# Substitutions in a nanobody against the ribonuclease P/MRP 14 subunit

The target is the ribonuclease P/MRP 14 subunit from Percomorphaceae.

Target sequence: MKPADQKDESPVYQRVVLKNASPYHYMKVCLVLENESTRLSAVELKQFIITGLKSLYGEVGAALNFDVLKYDADTLTAFLRVYSRGLVKLWSSLTLLGSYQNQACAFRVLQVSPFLLALTGNSRELQ

Starting nanobody, numbered sequentially rather than by an antibody scheme: QVQLQESGGGLVQAGGSLRLSCAASAAISSFNNLGWYRQAPGKERAAAAAAIGPDLTVAADSVKGRFTISRDNAKNTVYLQMNSLKPEDTAVYYCAAGGNDYRARRYWGQGTQVTVSS

Predicted starting complex, target first:
Amino acid sequence: MKPADQKDESPVYQRVVLKNASPYHYMKVCLVLENESTRLSAVELKQFIITGLKSLYGEVGAALNFDVLKYDADTLTAFLRVYSRGLVKLWSSLTLLGSYQNQACAFRVLQVSPFLLALTGNSRELQ
Amino acid sequence: QVQLQESGGGLVQAGGSLRLSCAASAAISSFNNLGWYRQAPGKERAAAAAAIGPDLTVAADSVKGRFTISRDNAKNTVYLQMNSLKPEDTAVYYCAAGGNDYRARRYWGQGTQVTVSS
Repeated sequence: MKPADQKDESPVYQRVVLKNASPYHYMKVCLVLENESTRLSAVELKQFIITGLKSLYGEVGAALNFDVLKYDADTLTAFLRVYSRGLVKLWSSLTLLGSYQNQACAFRVLQVSPFLLALTGNSRELQ
Repeated sequence: QVQLQESGGGLVQAGGSLRLSCAASAAISSFNNLGWYRQAPGKERAAAAAAIGPDLTVAADSVKGRFTISRDNAKNTVYLQMNSLKPEDTAVYYCAAGGNDYRARRYWGQGTQVTVSS
């Protein structure tokens, strides 16, 4: 895979000047599967998300850098970090994934934020 | 039960255009995502274009700049405008709708054939 040929010509030289501008966005997501006993490791979760990126955006999209910052394998809840320019690619790929190992699934995007504090969500999300 | 009905497929020469329509039996504003998927012979079904929420639209890189998804909430209809068609765009095109409710799984239409001749 060859590196993406990107030039950041954003008018936000302001980002450099505006030291508090966030280069990242953070997503809290939950994978919901038809079989509630199915579990994924963090590696399996990341690979699954990469398949969605590849399906929609090809090999360049599959190379999109994102991090799984926190993952609860019991609730299938993950906190993801992605460069702000990649947010739409990541979000769309999560939304359009609908099958894991031949069982129906969906990612629930619970929160999207440029602020890291959103990542410390309470494990009491179940209602 | 939501029903989706595609129309507008057919045979077209390379470089031509088609507009696909997908009529829904329920309000399309109630879905988290609406999309067009396609399946060429011997290949897996893959997303071509989608509308996610009220303002975001995306297209697969293979059709970017050529395919545009749109919707008319008043008519409960999703559209796919396909321009500059290529033979590799030949596939069955499916309309799909999904929500945040995992039990509601993605709803699919029966598909419409698009054939692009060189």

All structures and binding effects here are computed, and none has been checked by experiment.

## 1. Position 102

The first mutant, Y to E at position 102 in CDR3, is a better predicted binder than the starting nanobody. The old ring only grazes target V32, while the new carboxylate lies just within reach of target R108. Attraction between opposite charges may help, although no salt bridge forms. Elsewhere, binder R106 gains a hydrogen bond to the backbone of target L97, and binder V58 loses contact with target S92. This mutant becomes the current lead.

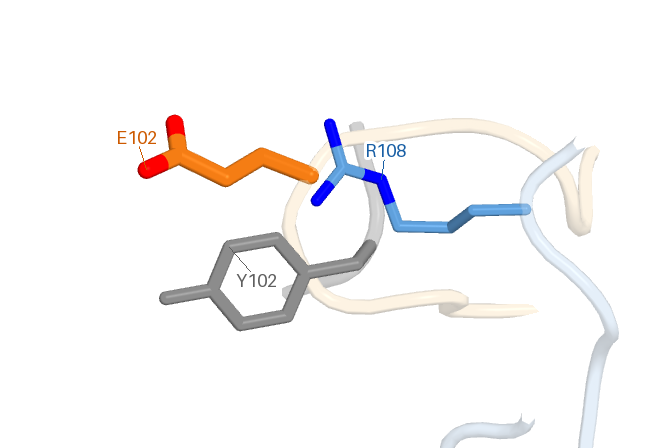
Y to E at position 102 beside target R108, with the old binder overlaid on the new pose, the old side chain gray, the new one orange and the target blue. These views use one predicted model apiece and draw its polar contacts as dashes; only those that persist from model to model count as bonds in the text.

## 2. Position 52

With I to V at position 52 in CDR2, predicted affinity falls sharply. Isoleucine rests against target S92, T95 and L96, whereas valine, one carbon smaller, reaches only the last two. This helical surface appears to need the longer side chain. The lead keeps I52.

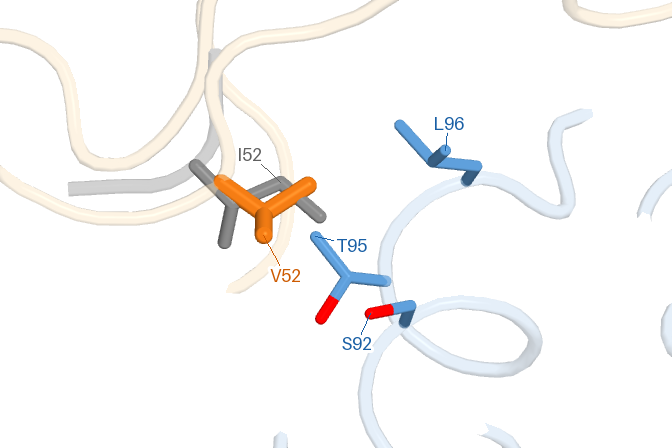
I to V at position 52, with target S92, T95 and L96.

## 3. Position 104

A to L at position 104 in CDR3 is predicted to diminish binding. Alanine fits against target V32 and A106, while leucine meets target V32, E34, A104 and C105 in a shifted pose. Binder R105 gains a salt bridge to target E34, but binder Y37, A47 and I52 all lose interactions with target L96. Those losses may outweigh the gains, and the substitution is dropped.

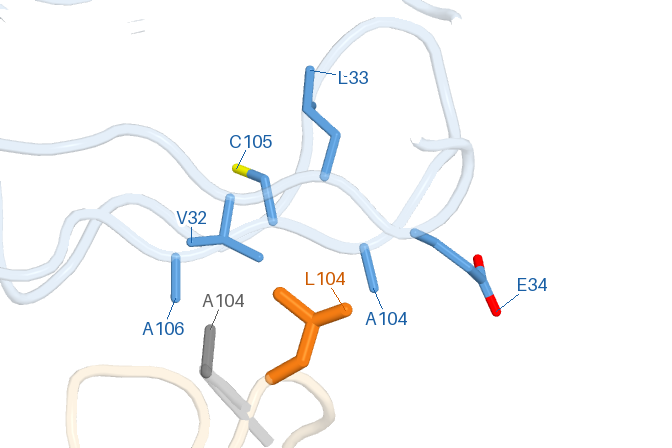
A to L at position 104, with target V32, E34, A104, C105 and A106.

## 4. Position 101

The mutant with D to E at position 101 in CDR3 is a poorer predicted binder than the current lead. The longer acid turns a marginal contact with target R108 into closer packing, and binder N33, V58 and A104 also gain contacts. These gains do not explain the decline. D101 stays.

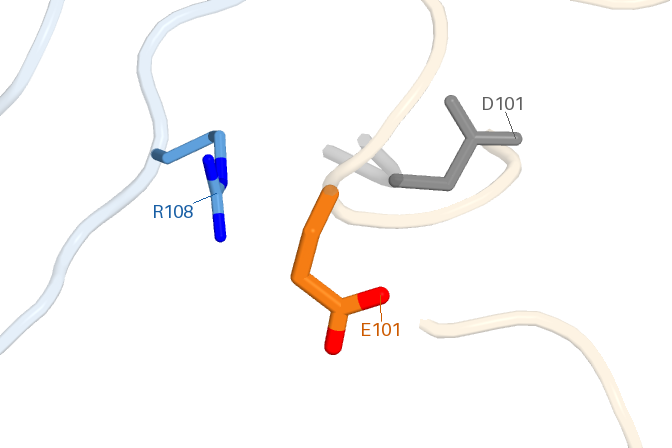
D to E at position 101 beside target R108, with the old binder overlaid on the new pose.

## 5. Positions 98 and 104

Two CDR3 substitutions, G to K at position 98 and A to G at position 104, are together predicted to boost binding. Position 98 previously has no stable contact, but its lysine hydrogen-bonds to the backbone of target F107. Glycine gives up alanine's packing against target V32 and only brushes target A106.

The pose shifts, bringing binder R103 against target V32 and into a hydrogen bond with the backbone of target L33, while binder V58 returns to target S92. The lysine may add an anchor as the glycine lets the loop settle, but their contributions cannot be separated. Both join E102 in the current lead.

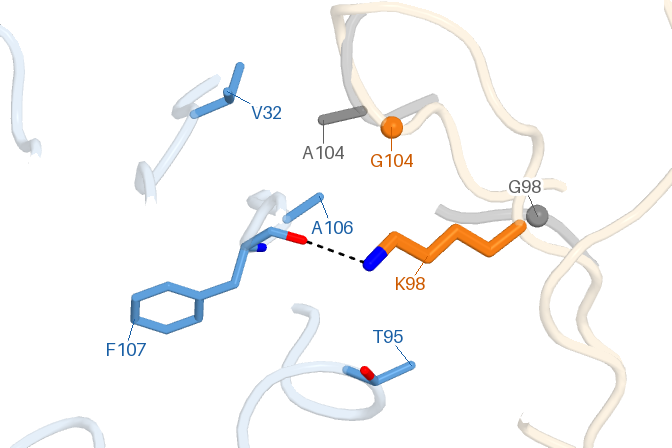
G to K at position 98 and A to G at position 104, with target V32, T95, A106 and F107.

## 6. Position 32

After N to Y at position 32 in CDR1, predicted affinity falls. Asparagine has no lasting target contact, and tyrosine merely skims target W91. Binder N33 gains a hydrogen bond to the backbone of target T95, but binder R103 loses its hold on target V32 and L33. The ring seems to offer too little in return for disturbing CDR3, and N32 is retained.

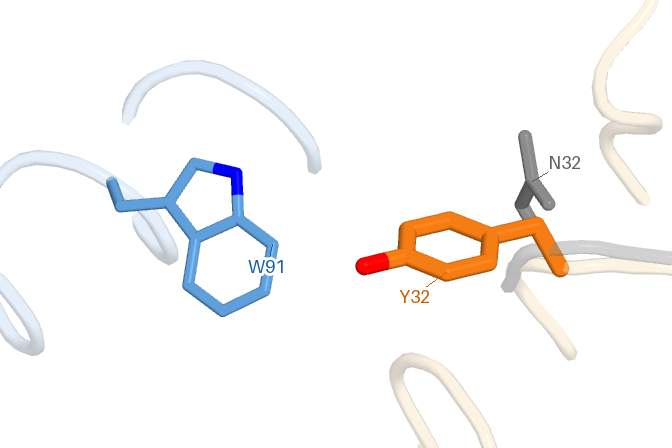
N to Y at position 32, with target W91.

## 7. Positions 56 and 103

Combining L to F at position 56 in CDR2 with R to Y at position 103 in CDR3 gives a much poorer predicted binder. Phenylalanine contacts target V88, as leucine does. Arginine, however, lies against target V32, hydrogen-bonds to the backbone of target L33 and forms a salt bridge with target E36, while tyrosine keeps only a trace of the first contact. Binder K98 also loses its bond to target F107. The missing polar interactions are the likelier cause, though neither substitution is isolated. The lead is unchanged.

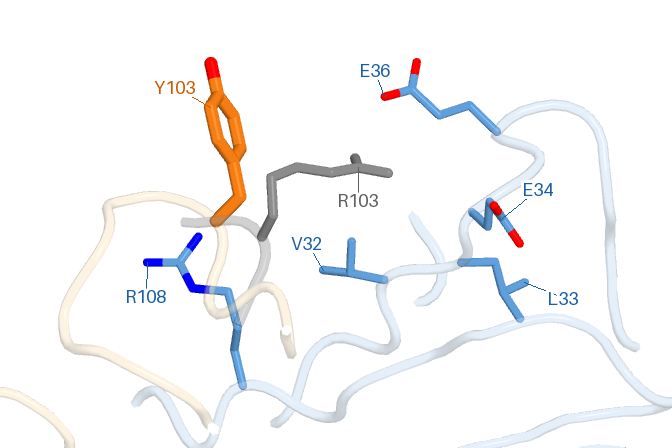
R to Y at position 103, with target V32, L33, E34, E36 and R108.

## 8. Positions 50 and 52

A to P at position 50 and I to V at position 52, both in CDR2, are predicted to diminish binding greatly. In the lead, these residues together cover target S92, T95 and L96. The mutant cannot be placed reliably on the target, so its contacts are unknown. The valine is already unfavorable alone, and proline could add strain by restricting the backbone. Neither is kept.

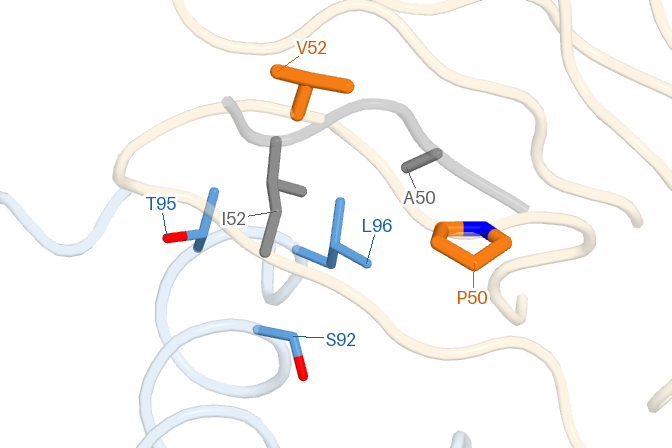
A to P at position 50 and I to V at position 52, overlaid on the earlier design's pose, with target S92, T95 and L96.

## 9. Position 103

With R to L at position 103, predicted affinity falls steeply. Leucine preserves the contact with target V32, but its side chain can neither bond to the backbone of target L33 nor pair with target E36. This single substitution suggests that nonpolar packing is insufficient here and that arginine's charged tip matters. R103 remains.

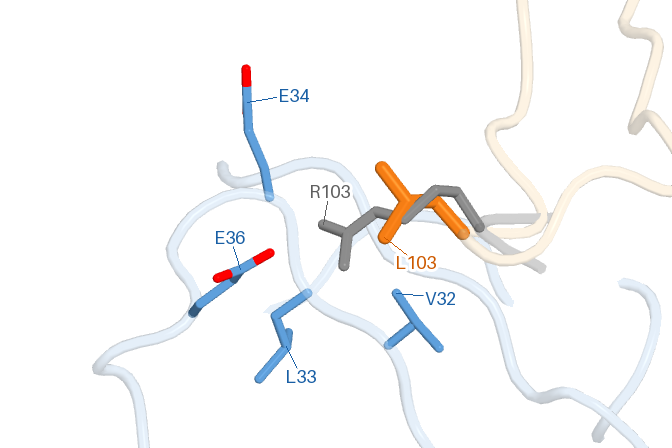
R to L at position 103, with target V32, L33, E34 and E36.

## 10. Positions 58 and 59

The CDR2 mutant with V to L at position 58 and A to E at position 59 is a far poorer predicted binder. In the lead, valine sits against target S92, and alanine lightly contacts target L56 and Y57. No dependable binding arrangement emerges for the mutant. Extra bulk or a charge near hydrophobic residues could be responsible, but there are no new contacts to judge by. Both substitutions are discarded.

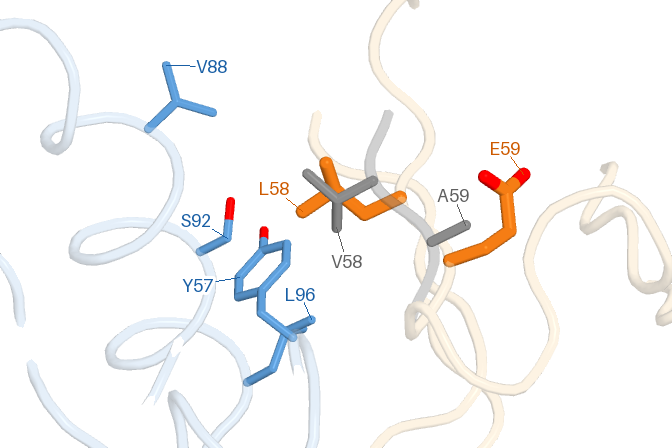
V to L at position 58 and A to E at position 59, with target Y57, V88, S92 and L96.

## 11. Position 33

With N to A at position 33 in CDR1, predicted affinity rises. Asparagine presses against target T95, whereas alanine scarcely reaches it, so the contacts alone do not explain the gain. One possibility is that alanine avoids the cost of partly burying an amide that makes no hydrogen bond to the target. A33 joins K98, E102 and G104 in the current lead.

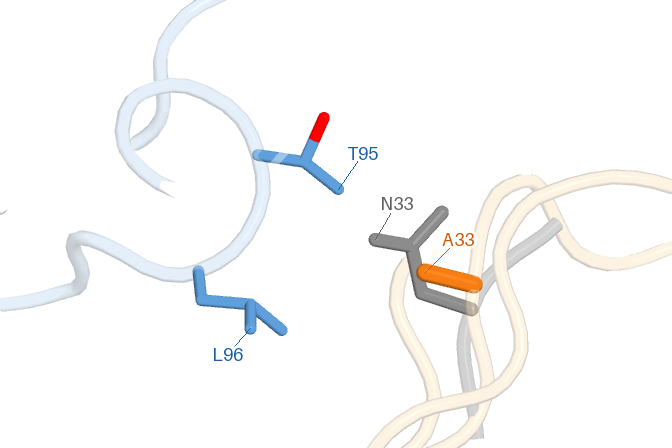
N to A at position 33, with target T95 and L96.

## 12. Position 102

E to Y at position 102 restores the starting residue and is predicted to diminish binding strongly. Both side chains make only glancing contact with target V32 and R108, although framework residue A47 of the binder loses contact with target L96. Local packing explains little, but the result agrees with the first mutant and with a possible benefit from negative charge near target R108. The lead keeps E102.

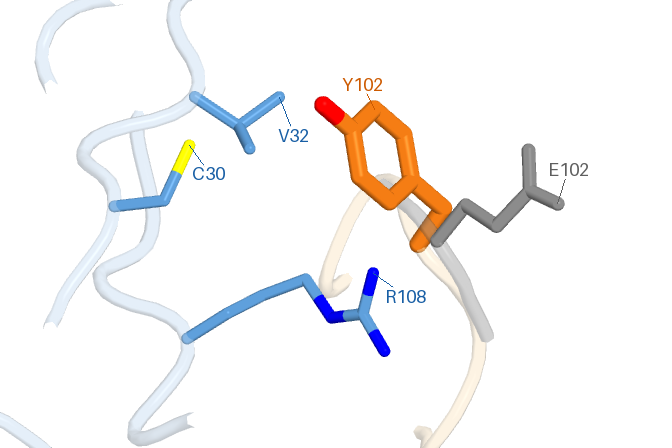
E to Y at position 102, with target C30, V32 and R108.

## 13. Position 104

G to Q at position 104 leaves predicted affinity about the same. Glycine's faint contact with target A106 gives way to glutamine lying against target R108, and binder K98 gains a hydrogen bond to the backbone of target T95. This position can evidently accept a larger polar side chain in the current lead, but the added contacts bring no clear advantage. G104 is retained.

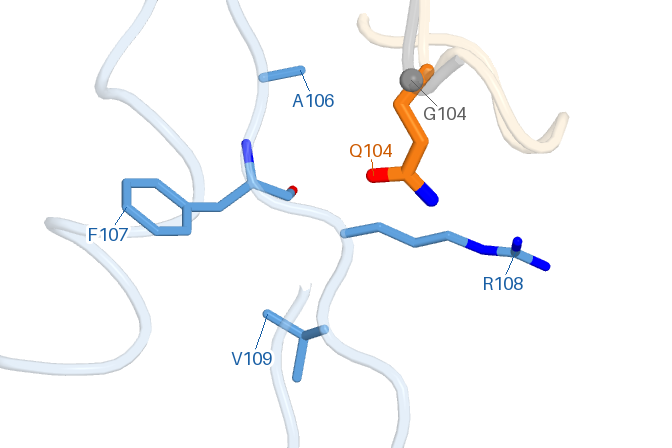
G to Q at position 104, with target A106, F107, R108 and V109.

## 14. Positions 103 and 106

Pairing R to I at position 103 with R to M at position 106 in CDR3 yields a much poorer predicted binder. Isoleucine loses the bonds to target L33 and E36 and only grazes target V32 and A106. Methionine finds no stable contact where arginine bonds to the backbone of target T95 and L97. Binder A47 also leaves target L96. A new salt bridge from binder R105 to target E34 apparently cannot compensate, and both arginines stay.

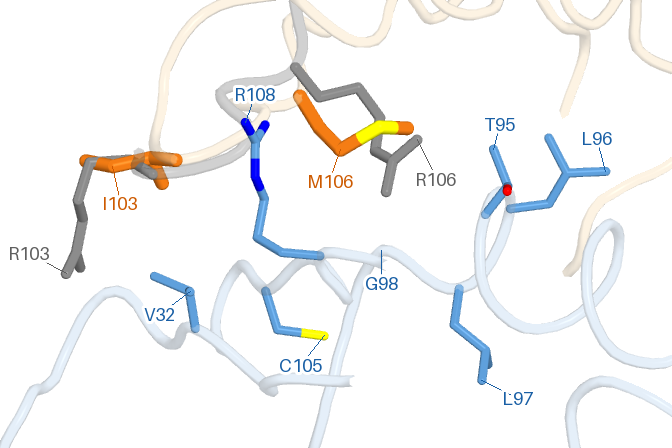
R to I at position 103 and R to M at position 106, with target V32, T95, L96 and L97.

## 15. Position 103

R to M at position 103 is predicted to diminish binding markedly. Methionine is long and flexible, and it still lies against target V32, but the interactions with target L33 and E36 disappear. Binder K98 gains a bond to the backbone of target T95. As with leucine, the likely deficit is the absence of a charged hydrogen-bond donor. The current lead stands.

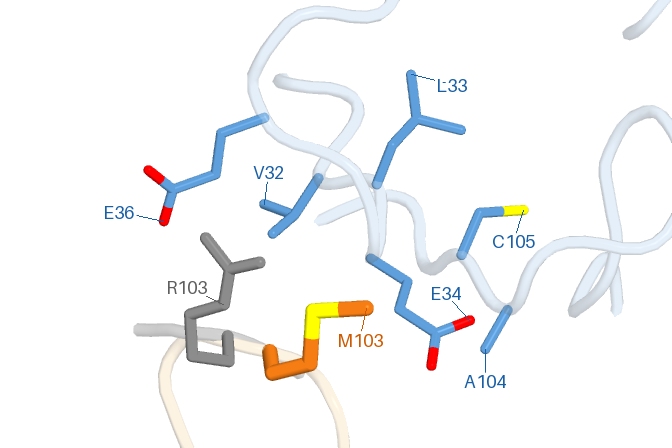
R to M at position 103, with target V32, L33, E34 and E36.

## 16. Positions 103 and 104

With R to G at position 103 and G to K at position 104, predicted affinity falls a long way. Position 103 loses its bonds to target L33 and E36 and most of its contact with target V32. The lysine, like the glycine it replaces, hardly meets target A106. Gains elsewhere include a salt bridge between binder E102 and target R108, yet a positive charge one position along seems unable to stand in for the arginine. The mutant is set aside.

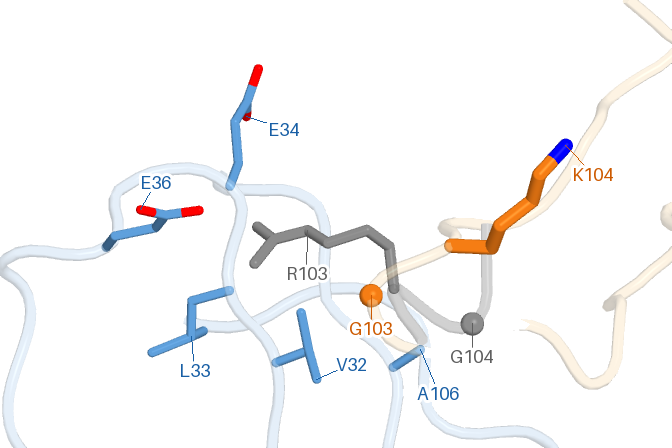
R to G at position 103 and G to K at position 104, with target V32, L33, E34, E36 and A106.

## 17. Position 106

The mutant with R to K at position 106 is a far poorer predicted binder. Arginine hydrogen-bonds to the backbone of target T95 and L97, whereas lysine bonds to that of target L96. Since the charge is preserved, geometry probably makes the difference: arginine's broad guanidinium group can span separate backbone oxygens where the target helix ends. R106 stays.

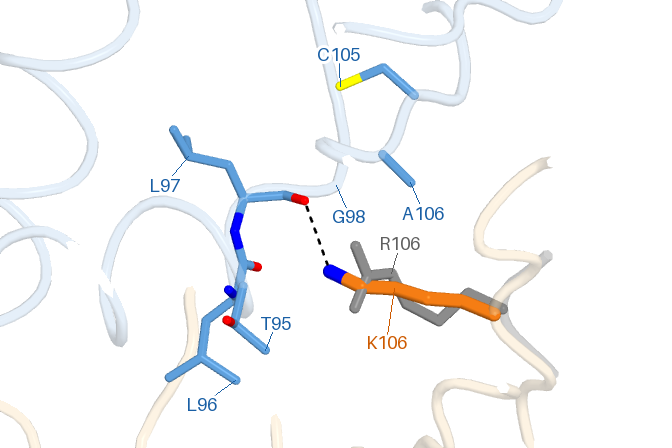
R to K at position 106, with target T95, L96, L97 and G98.

## 18. Positions 56 and 103

L to T at position 56, together with R to Y at position 103, is predicted to diminish binding severely. The smaller, more polar threonine retains little of leucine's contact with target V88. Tyrosine rests on target V32 but lacks the bonds to target L33 and E36, while binder K98 gains one to the backbone of target T95. Given the single substitutions at position 103, losing arginine could suffice, which leaves threonine's effect uncertain. Neither is adopted.

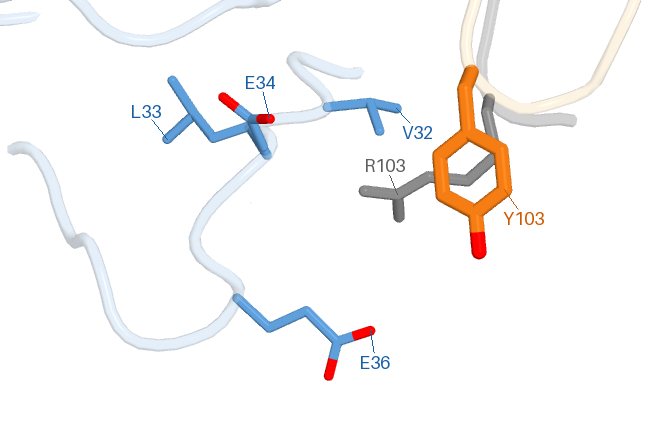
R to Y at position 103, with target V32, L33, E34 and E36.

## The final design and what the predictions favor

The best design overall is mutant 11, carrying N to A at position 33, G to K at position 98, Y to E at position 102 and A to G at position 104. It is a far better predicted binder than the starting nanobody, and its interface is modeled with confidence.

Final sequence: QVQLQESGGGLVQAGGSLRLSCAASAAISSFNALGWYRQAPGKERAAAAAAIGPDLTVAADSVKGRFTISRDNAKNTVYLQMNSLKPEDTAVYYCAAKGNDERGRRYWGQGTQVTVSS

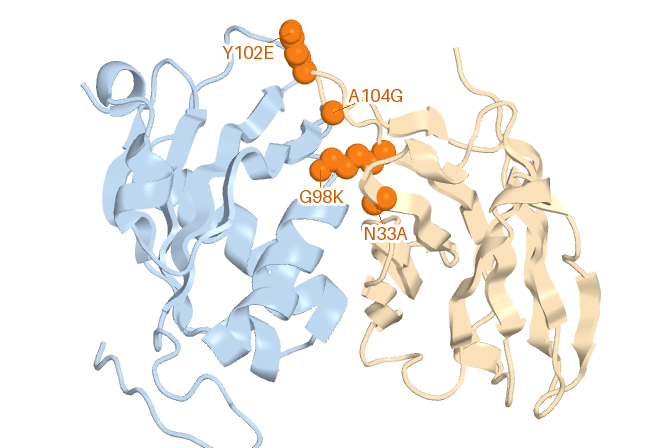
The whole final complex, with the target pale blue, the binder pale orange and the side chains that differ from the start as orange spheres.

The predictions favor long, positively charged CDR3 side chains that donate hydrogen bonds to the target's backbone. Binder R103 bonds to target L33 while engaging target V32 and E36, and binder R106 bridges target T95 and L97. Binder K98 reaches target F107, though its benefit is seen only together with binder G104. At the binder's more lightly contacting positions, glutamate is preferred to tyrosine at 102, and alanine to asparagine at 33.

CDR2 and the framework supply a close, largely nonpolar fit to the target's helices. Binder A47 and A50 meet target L96, whose backbone bonds to binder Y37. Binder I52, L56 and V58 cover target V88, S92 and T95. Binder A60 and D61 sit against target L56 and Y57, supported by a hydrogen bond between the two backbones.

The predictions argue against replacing binder R103 or R106, even with lysine at 106, against shortening binder I52, and against tyrosine at position 32, glutamate at 101 or leucine at 104. The paired substitutions at 50 and 52 and at 58 and 59 are also disfavored. Across these mutants, preserving the arginine bonds and the fit around target L96 appears to matter more for predicted affinity than adding contacts.